The starting design is an antibody Fv that sits on a helix end and the adjoining loop of an RsaL-like HTH domain-containing protein from Pseudomonadota.

Target: MHFENWGNAVKLKIYTGEEVRALRRTLGLNQTEFWAHFQTTQSGGSRYESGREIPDPVQVLLNIALATDAKAAAIFDEFRQFGHPKKRTKTAAGEAA

Starting design: VH: QVQLQESGPGLVKPSETLSLTCTVSGFPVGDYPWHWVRQAPGKGLEWLGVIGDDGDTTYNTPFTSRLTISVDTSKNQFSLKLSSVTAADTAVYYCARVYYGAFQHWGQGTLVTVSS VL: EIVLTQSPDFQSVTPKEKVTITCRASQSIGSKLHWYQQKPDQSPKLLIKHASTLASGIPSRFSGSGSGTDFTLTINSLEAEDAATYYCQQSLTLPLTFGQGTKLEIK

This is the structural model for those sequences.
């Protein structure tokens, strides 16, 4: 039985703490540097790497950060379905104002 | 600015333990991951392993039984020990720092010759 | 383990020519590929990070391209000081691995 995930049109990979630690090693980042990208403290990140379940919102961010450009764009587009204001086209000064 | 300097004996006898130290300047050694890479004469680069800021190590598969990487925070150094060496372990050994996947900083390298 | 295969192993080139070196990965690595230059008796020096980003202090005649499995290092107008061995390196997974190297000589 599967729970319905956010964004059924985009399948998320579920990262384990061990996988994230191995990735962090390839990046050469310490826990503080790496987990800051996810608005997570060093101590929170350390717990995730040691086996604490990584929450769904952090999983979404990990997928955006680590997936292919195409998959990351698809996740981003899922968030953007609410419709958003367009900026004015810049033709002379480089700013709208 | 980080600087890395290898030191240790340049000659090691077969079956003995190769021991090298990397002195780190600019960063606290205990707060960052550190790598060892080697290069046999006339050959390519071979990653040996890493010690993390959490003290955990990962070694390249051929070396898992012979390699130890450790940190000495009091001297701001990290070290490599490779046991049971043979002539195949003759190489230039580099300590290095990886940052966002790339080897950003390298020591100057030290040649270790394994010979009777 | 991800194997990186460079081509050619060796190239003898004339100054001011364009030089292209390739690196093929045994599986897709996205843009997690980096290039190094190594001159005799020196440590490697980072040239290109993340497939296409020029490292600090590296002349603009060097450029990198590619993603996935096929990557290229280009030297647009070779200078004599560019005689060296060039390595690619992947950072998708441990163990970190290097290509076998491409040696460039000046004719």
């Amino acid at each position: 039985m599967h729970f319905e995930n956010w964004g059924n049109a985009v399948k998320l990979k579920i990262y384990t703490g061990e996988e994230v630690r191995a990735l962090r090693r390839t990046l050469g980042l310490n826990q503080t540097e790496f987990w800051a990208h996810f608005q997570t403290t060093q101590s929170g990140g350390s717990r995730y790497e040691s086996g604490r379940e990584i929450p769904d919102p952090v999983q979404v961010l990990l997928n955006i950060a680590l997936a292919t450009d195409a998959k990351a764009a698809a996740i981003f587009d899922e968030f953007r379905q609410f419709g958003h204001p367009k900026k004015r086209t810049k033709t002379a000064a480089g700013e709208a104002a | 600015q980080v600087q890395l300097q290898e030191s240790g004996p340049g000659l090691v006898k077969p079956s003995e333990t190769l021991s090298l130290t990397c002195t780190v300047s600019g960063f606290p050694v205990g707060d960052y991951p550190w790598h060892w890479v080697r290069q046999a004469p006339g050959k390519g680069l071979e990653w040996l392993g890493v010690i993390g800021d959490d003290g955990d190590t990962t070694y390249n598969t051929p070396f898992t039984s012979r390699l130890t990487i450790s940190v000495d925070t009091s001297k701001n150094q990290f070290s490599l020990k490779l046991s049971s060496v043979t002539a195949a372990d003759t190489a230039v050994y580099y300590c290095a720092r990886v940052y966002y996947g790339a080897f950003q900083h390298w020591g100057q390298g030290t040649l270790v010759t394994v010979s009777s | 383990e991800i194997v990186l295969t460079q081509s050619p192993d060796f190239q003898s080139v004339t100054p001011k020519e364009k030089v292209t070196i390739t690196c093929r990965a045994s599986q897709s690595i996205g843009s997690k590929l980096h290039w190094y230059q190594q001159k005799p008796d020196q440590s490697p020096k980072l040239l290109i990070k993340h497939a296409s980003t020029l490292a600090s202090g590296i002349p603009s005649r060097f450029s990198g391209s590619g993603s996935g499995t096929d990557f290229t290092l280009t030297i647009n107008s070779l200078e004599a000081e560019d005689a060296a061995t060039y390595y690619c390196q992947q950072s998708l997974t441990l163990p970190l691995t290097f290509g076998q190297g491409t040696k460039l000589e000046i004719k």

Every structure and binding change here is a computational prediction, unconfirmed by measurement. Numbering is sequential along each chain, and antibody residues are marked heavy or light.

CDR-H3 lies against the target loop. Heavy Y100 and G101 form backbone hydrogen bonds with target L27, heavy V98 rests on target G28, and heavy Y99 and Y100 cover target L29. In CDR-H2, heavy D53 pairs with target R24, and heavy D54 with target R24 and R25. CDR-L3 meets target T26.

## Heavy D53N

Heavy D53N is predicted to diminish binding. The aspartate forms a salt bridge with target R24, lies against N30 and hydrogen-bonds to the Q31 backbone. Asparagine retains only a hydrogen bond to target R24, and neighbouring heavy D54 loses its salt bridges. The cost may come from this wider loosening of CDR-H2.

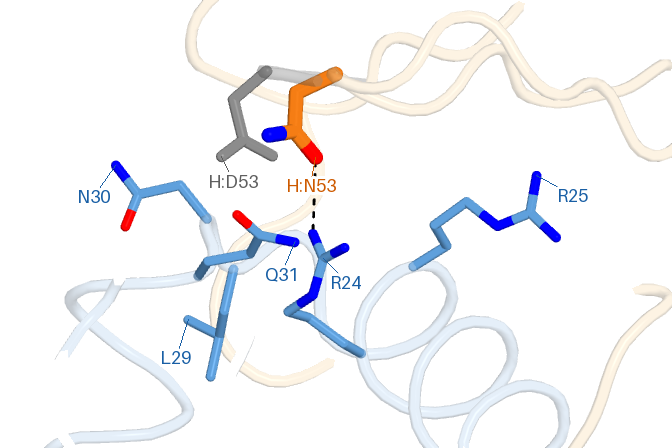
Heavy D53N, with the old side chain gray, the new one orange, and target R24, R25, L29, N30 and Q31 blue. The close-ups each come from a single predicted structure, whose polar contacts are dashed; the text counts only contacts that most of the models share.

## Heavy Y32F

Heavy Y32F is predicted to be neutral, so the parent sequence stays. Either ring only grazes target N30 and E33, which suggests that the hydroxyl contributes little in this pose.

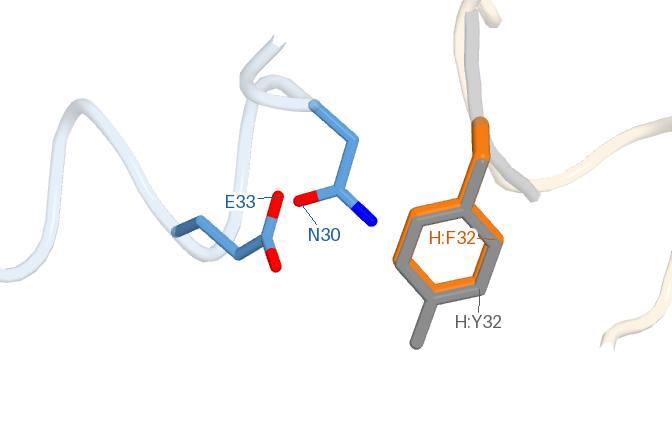
Heavy Y32F with target N30 and E33.

## Heavy V98I

With heavy V98I, predicted affinity is essentially unchanged, and valine stays. Both branched side chains rest on target G28, and the extra carbon finds no new partner.

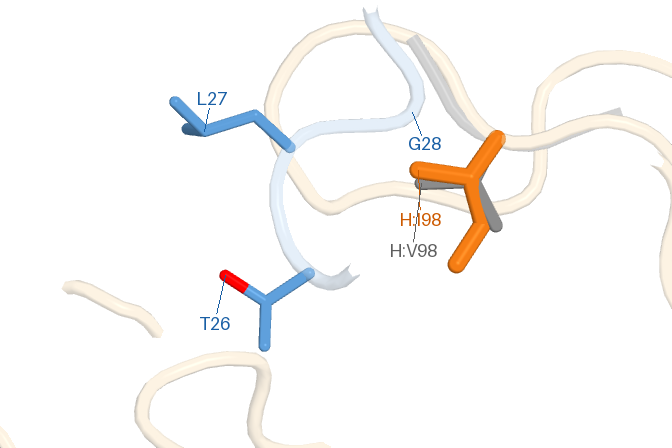
Heavy V98I with target T26, L27 and G28.

## Heavy G52E

Heavy G52E is expected to leave affinity about where it was and is not kept. Glycine has no stable target contact, whereas glutamate forms salt bridges with target R24 and R25. Heavy D54 loses those same partners, however, so one acid appears simply to replace another.

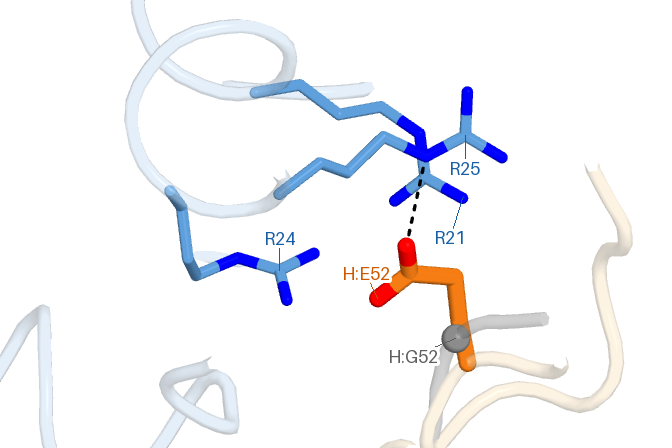
Heavy G52E with target R21, R24 and R25.

## Heavy Y99T

The heavy Y99T variant is predicted to bind more weakly. Tyrosine covers target L29, while the short threonine only brushes target L27. Heavy Y100 also loses its hydrogen bond to target H37, and heavy G101 its backbone bond to target L27. The ring probably both buries the leucine and steadies CDR-H3.

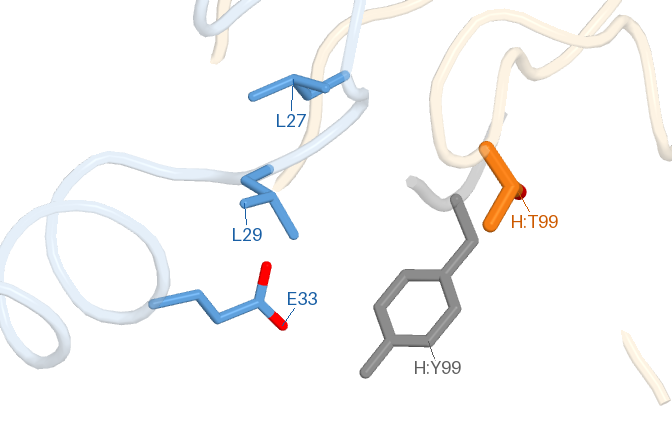
Heavy Y99T with target L27, L29 and E33.

## Heavy P28L/H35F and light L96F

Combining heavy P28L/H35F with light L96F is predicted to boost binding, and this variant becomes the parent sequence. Light F96 packs against target T26, which leucine scarcely reached. In CDR-H1, heavy position 28 remains without a stable contact, and position 35 still only skims target R25.

Elsewhere, heavy V50 settles against target R25 and heavy Y32 hydrogen-bonds to target E33, while heavy D54 releases target R24. Better filling of the interface is plausible, but no single substitution can take the credit.

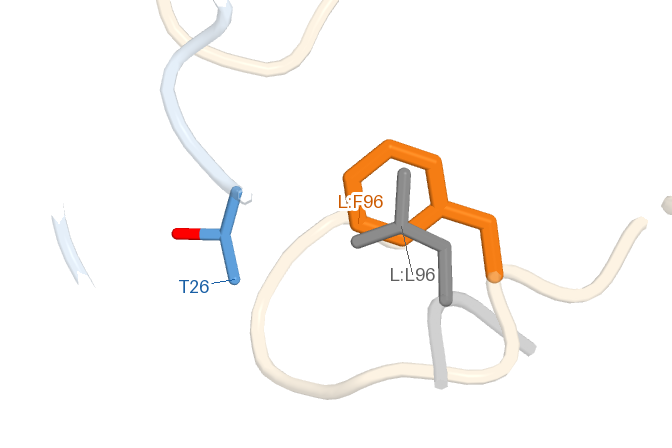
Light L96F with target T26.

## Heavy D53P

Predicted affinity decreases when heavy D53P is made in the new parent sequence. The salt bridge to target R24 disappears, and proline makes no lasting contact in return. Its rigid ring, with no polar group, may be a poor fit for this part of CDR-H2.

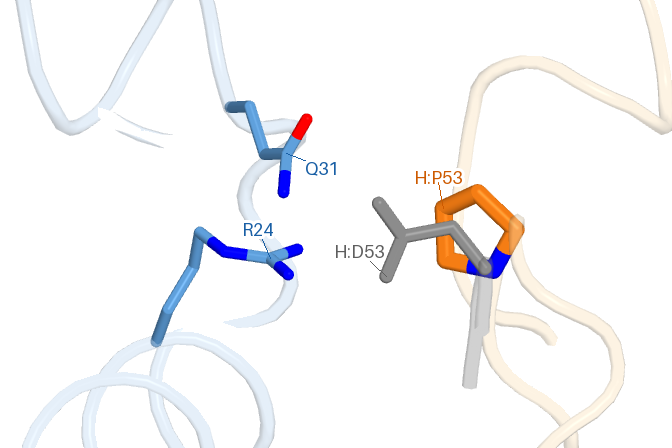
Heavy D53P with target R24 and Q31.

## Heavy D53T

Heavy D53T is predicted to be neutral, and aspartate is retained. Threonine also gives up the salt bridge, only grazing target R24 and N30, but heavy D56 gains one with target R21, which may compensate. Charge at heavy 53 therefore seems dispensable in this parent sequence, and the different outcomes of asparagine, proline and threonine may depend on how the rest of the loop adjusts.

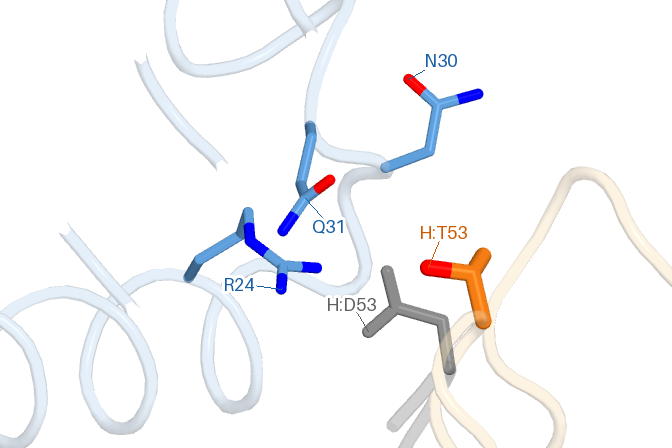
Heavy D53T with target R24, N30 and Q31.

## Heavy P33D

Heavy P33D is expected to reduce affinity. It trades proline's packing against target G28 for a salt bridge with target R24. Heavy D54 and D56 gain salt bridges too, while heavy Y32 and T58 lose hydrogen bonds to target E33 and R25, respectively. A compact nonpolar fit against the target loop apparently matters more than added charge pairing.

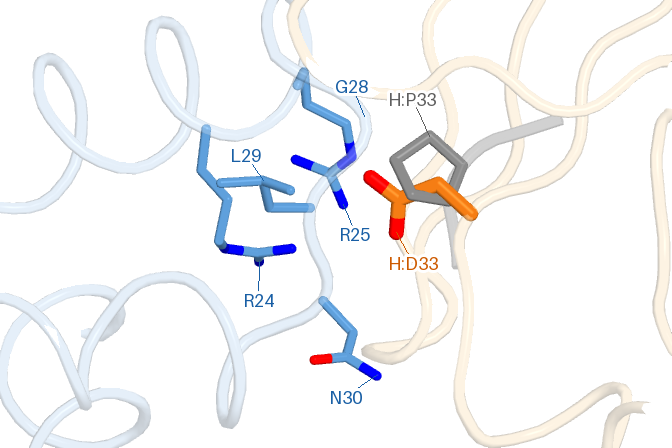
Heavy P33D with target R24, R25, G28, L29 and N30.

## Light P95A

The light P95A variant is predicted to bind more tightly and is carried forward. Neither residue has a stable target contact, so the effect is presumably indirect, perhaps through a less constrained CDR-L3. Heavy D54 now pairs with target R24, heavy D56 pairs with target R21, and heavy P33 meets target N30. In exchange, heavy Y32 leaves target E33, and light L94 leaves target T26.

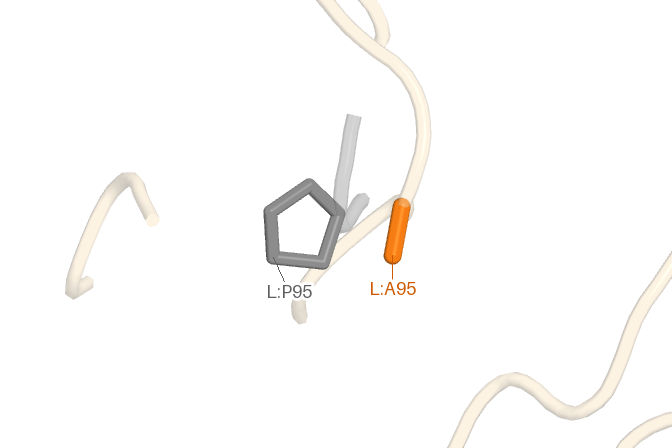
Light P95A, with no target residue near enough to be drawn.

## Heavy T57N

Predicted affinity holds steady with heavy T57N, which is not adopted. Both small polar residues make only glancing contact with target R25, and the surrounding interactions are unchanged.

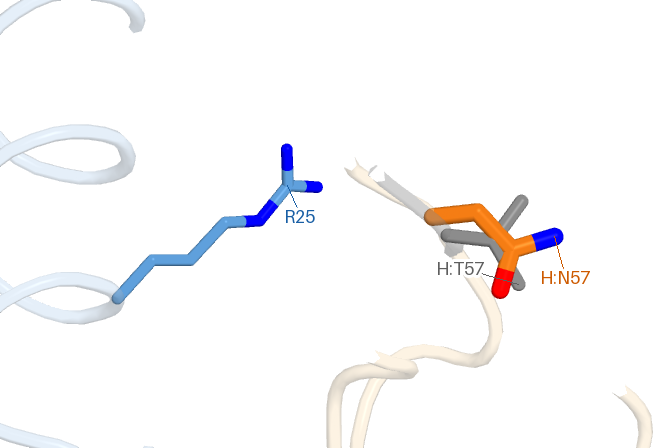
Heavy T57N with target R25.

## Light T93G

Light T93G is expected to enhance affinity and joins the parent sequence. Threonine hardly reaches target T26, whereas glycine hydrogen-bonds to it through the backbone, possibly by adopting a conformation that a branched residue disfavors.

Packing also extends across the site, with heavy P33 against target R25, heavy F35 against target T26 and heavy Y100 against target H37. The predicted gain comes despite losses that include the heavy D54 salt bridge to target R24.

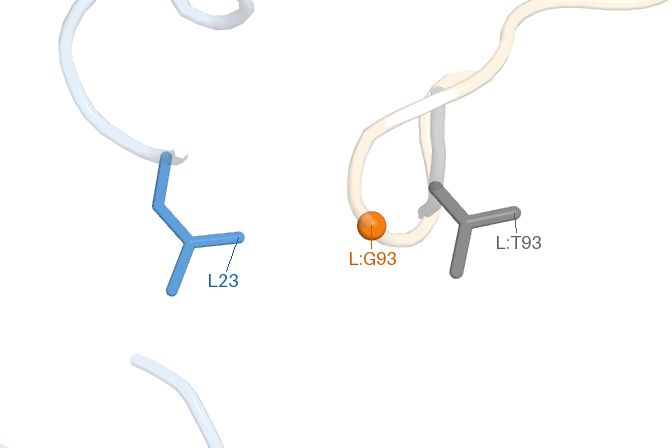
Light T93G with target L23, the old binder superimposed on the new pose.

## Heavy P33F

Heavy P33F is predicted to be strongly deleterious. Proline nestles against target R25, G28 and L29; phenylalanine reaches target R24 but gives up L29. Heavy D31 loses its backbone hydrogen bond to target N30, and heavy F35 comes away from target T26 and G28. The bulky ring probably pushes its neighbours off the target. As with aspartate, the close fit of proline seems hard to replace.

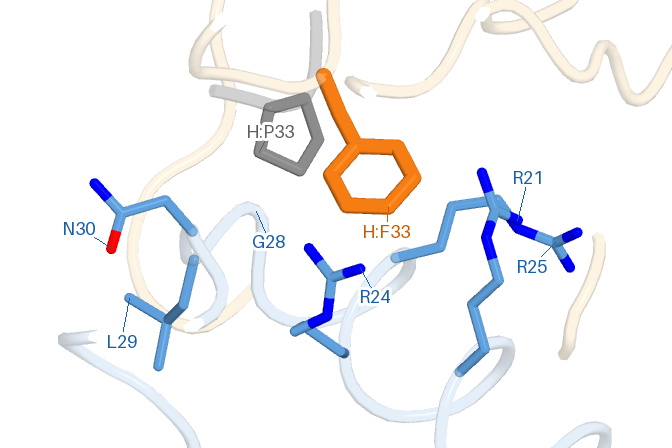
Heavy P33F with target R21, R24, R25, G28, L29 and N30.

## Heavy I51K/D56N/V98P

Predicted affinity decreases sharply with heavy I51K/D56N/V98P. Heavy N56 keeps the backbone hydrogen bond to target R25 but loses aspartate's salt bridges to target R21 and R25. Heavy K51 has no stable contact where isoleucine skimmed target R25. Heavy P98 still lies on target G28 and adds target L27.

Removing an acid and adding a base in a loop that faces arginines is a likely cost, though proline could also strain CDR-H3. This variant cannot separate those effects.

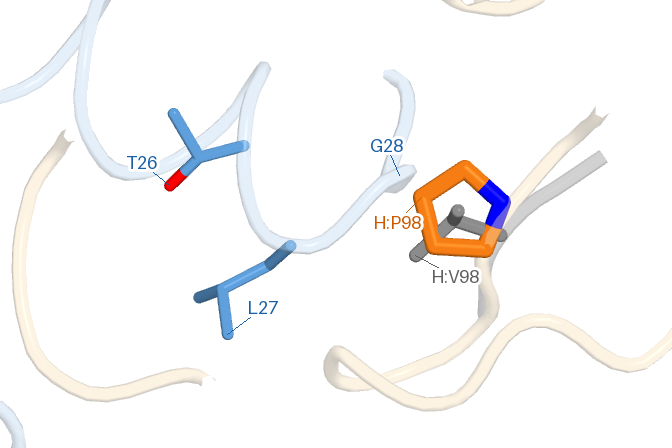
Heavy V98P with target T26, L27 and G28.

## Heavy V50D

The heavy V50D variant is predicted to bind much more weakly. Aspartate preserves valine's packing against target R25 and even adds a salt bridge to it. However, heavy F35 and Y100 lose their packing against target T26 and H37, respectively, and heavy D54 switches from target R21 to R24. Stripping water from a carboxylate in a packed position may cost more than the ion pair returns.

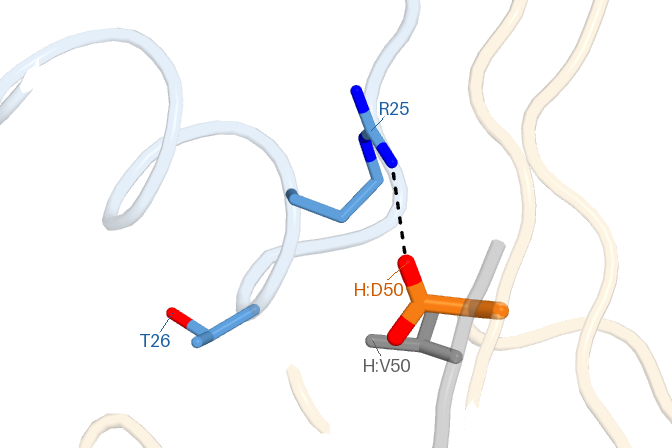
Heavy V50D with target R25 and T26.

## The final design and what the target favors

The best design carries heavy P28L/H35F and light T93G/P95A/L96F. It is predicted to bind much more tightly than the start, with a confidently modelled interface.

Final design: VH: QVQLQESGPGLVKPSETLSLTCTVSGFLVGDYPWFWVRQAPGKGLEWLGVIGDDGDTTYNTPFTSRLTISVDTSKNQFSLKLSSVTAADTAVYYCARVYYGAFQHWGQGTLVTVSS VL: EIVLTQSPDFQSVTPKEKVTITCRASQSIGSKLHWYQQKPDQSPKLLIKHASTLASGIPSRFSGSGSGTDFTLTINSLEAEDAATYYCQQSLGLAFTFGQGTKLEIK

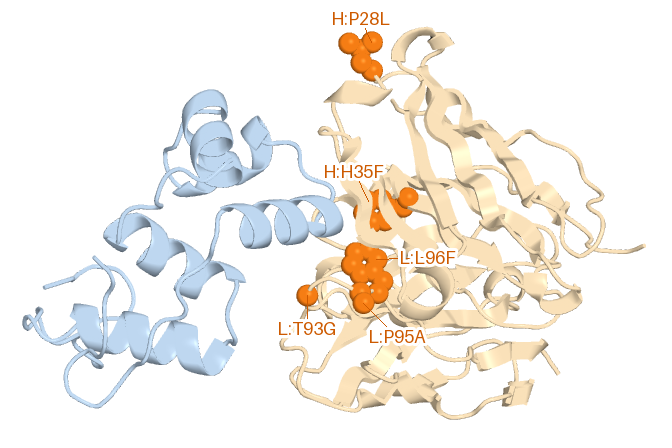
The final complex, with the target pale blue, the binder pale orange, and side chains that differ from the start as orange spheres.

Over target G28 and L29, the predictions favor close nonpolar packing: a compact proline at heavy 33, valine or isoleucine at heavy 98, and the aromatic ring of heavy Y99. Heavy Y100 and G101 complete this grip through backbone hydrogen bonds to target L27.

Target R21, R24 and R25 are met by an acidic CDR-H2, through heavy D53, D54 and D56, although threonine is tolerated at 53. Alongside those acids, the predictions prefer nonpolar heavy V50 against target R25. Around target T26, they favor glycine at light 93, alanine over proline at light 95, and phenylalanines at light 96 and heavy 35, the last two supported only as a set with heavy L28.

The predictions argue against bulk at heavy 33, a short side chain at heavy 99, and asparagine or proline at heavy 53. They also give no reward for extra acids: at heavy 33, 50 and 52, each reaches a target arginine, yet none raises predicted affinity, and those that replace a nonpolar packing residue lower it.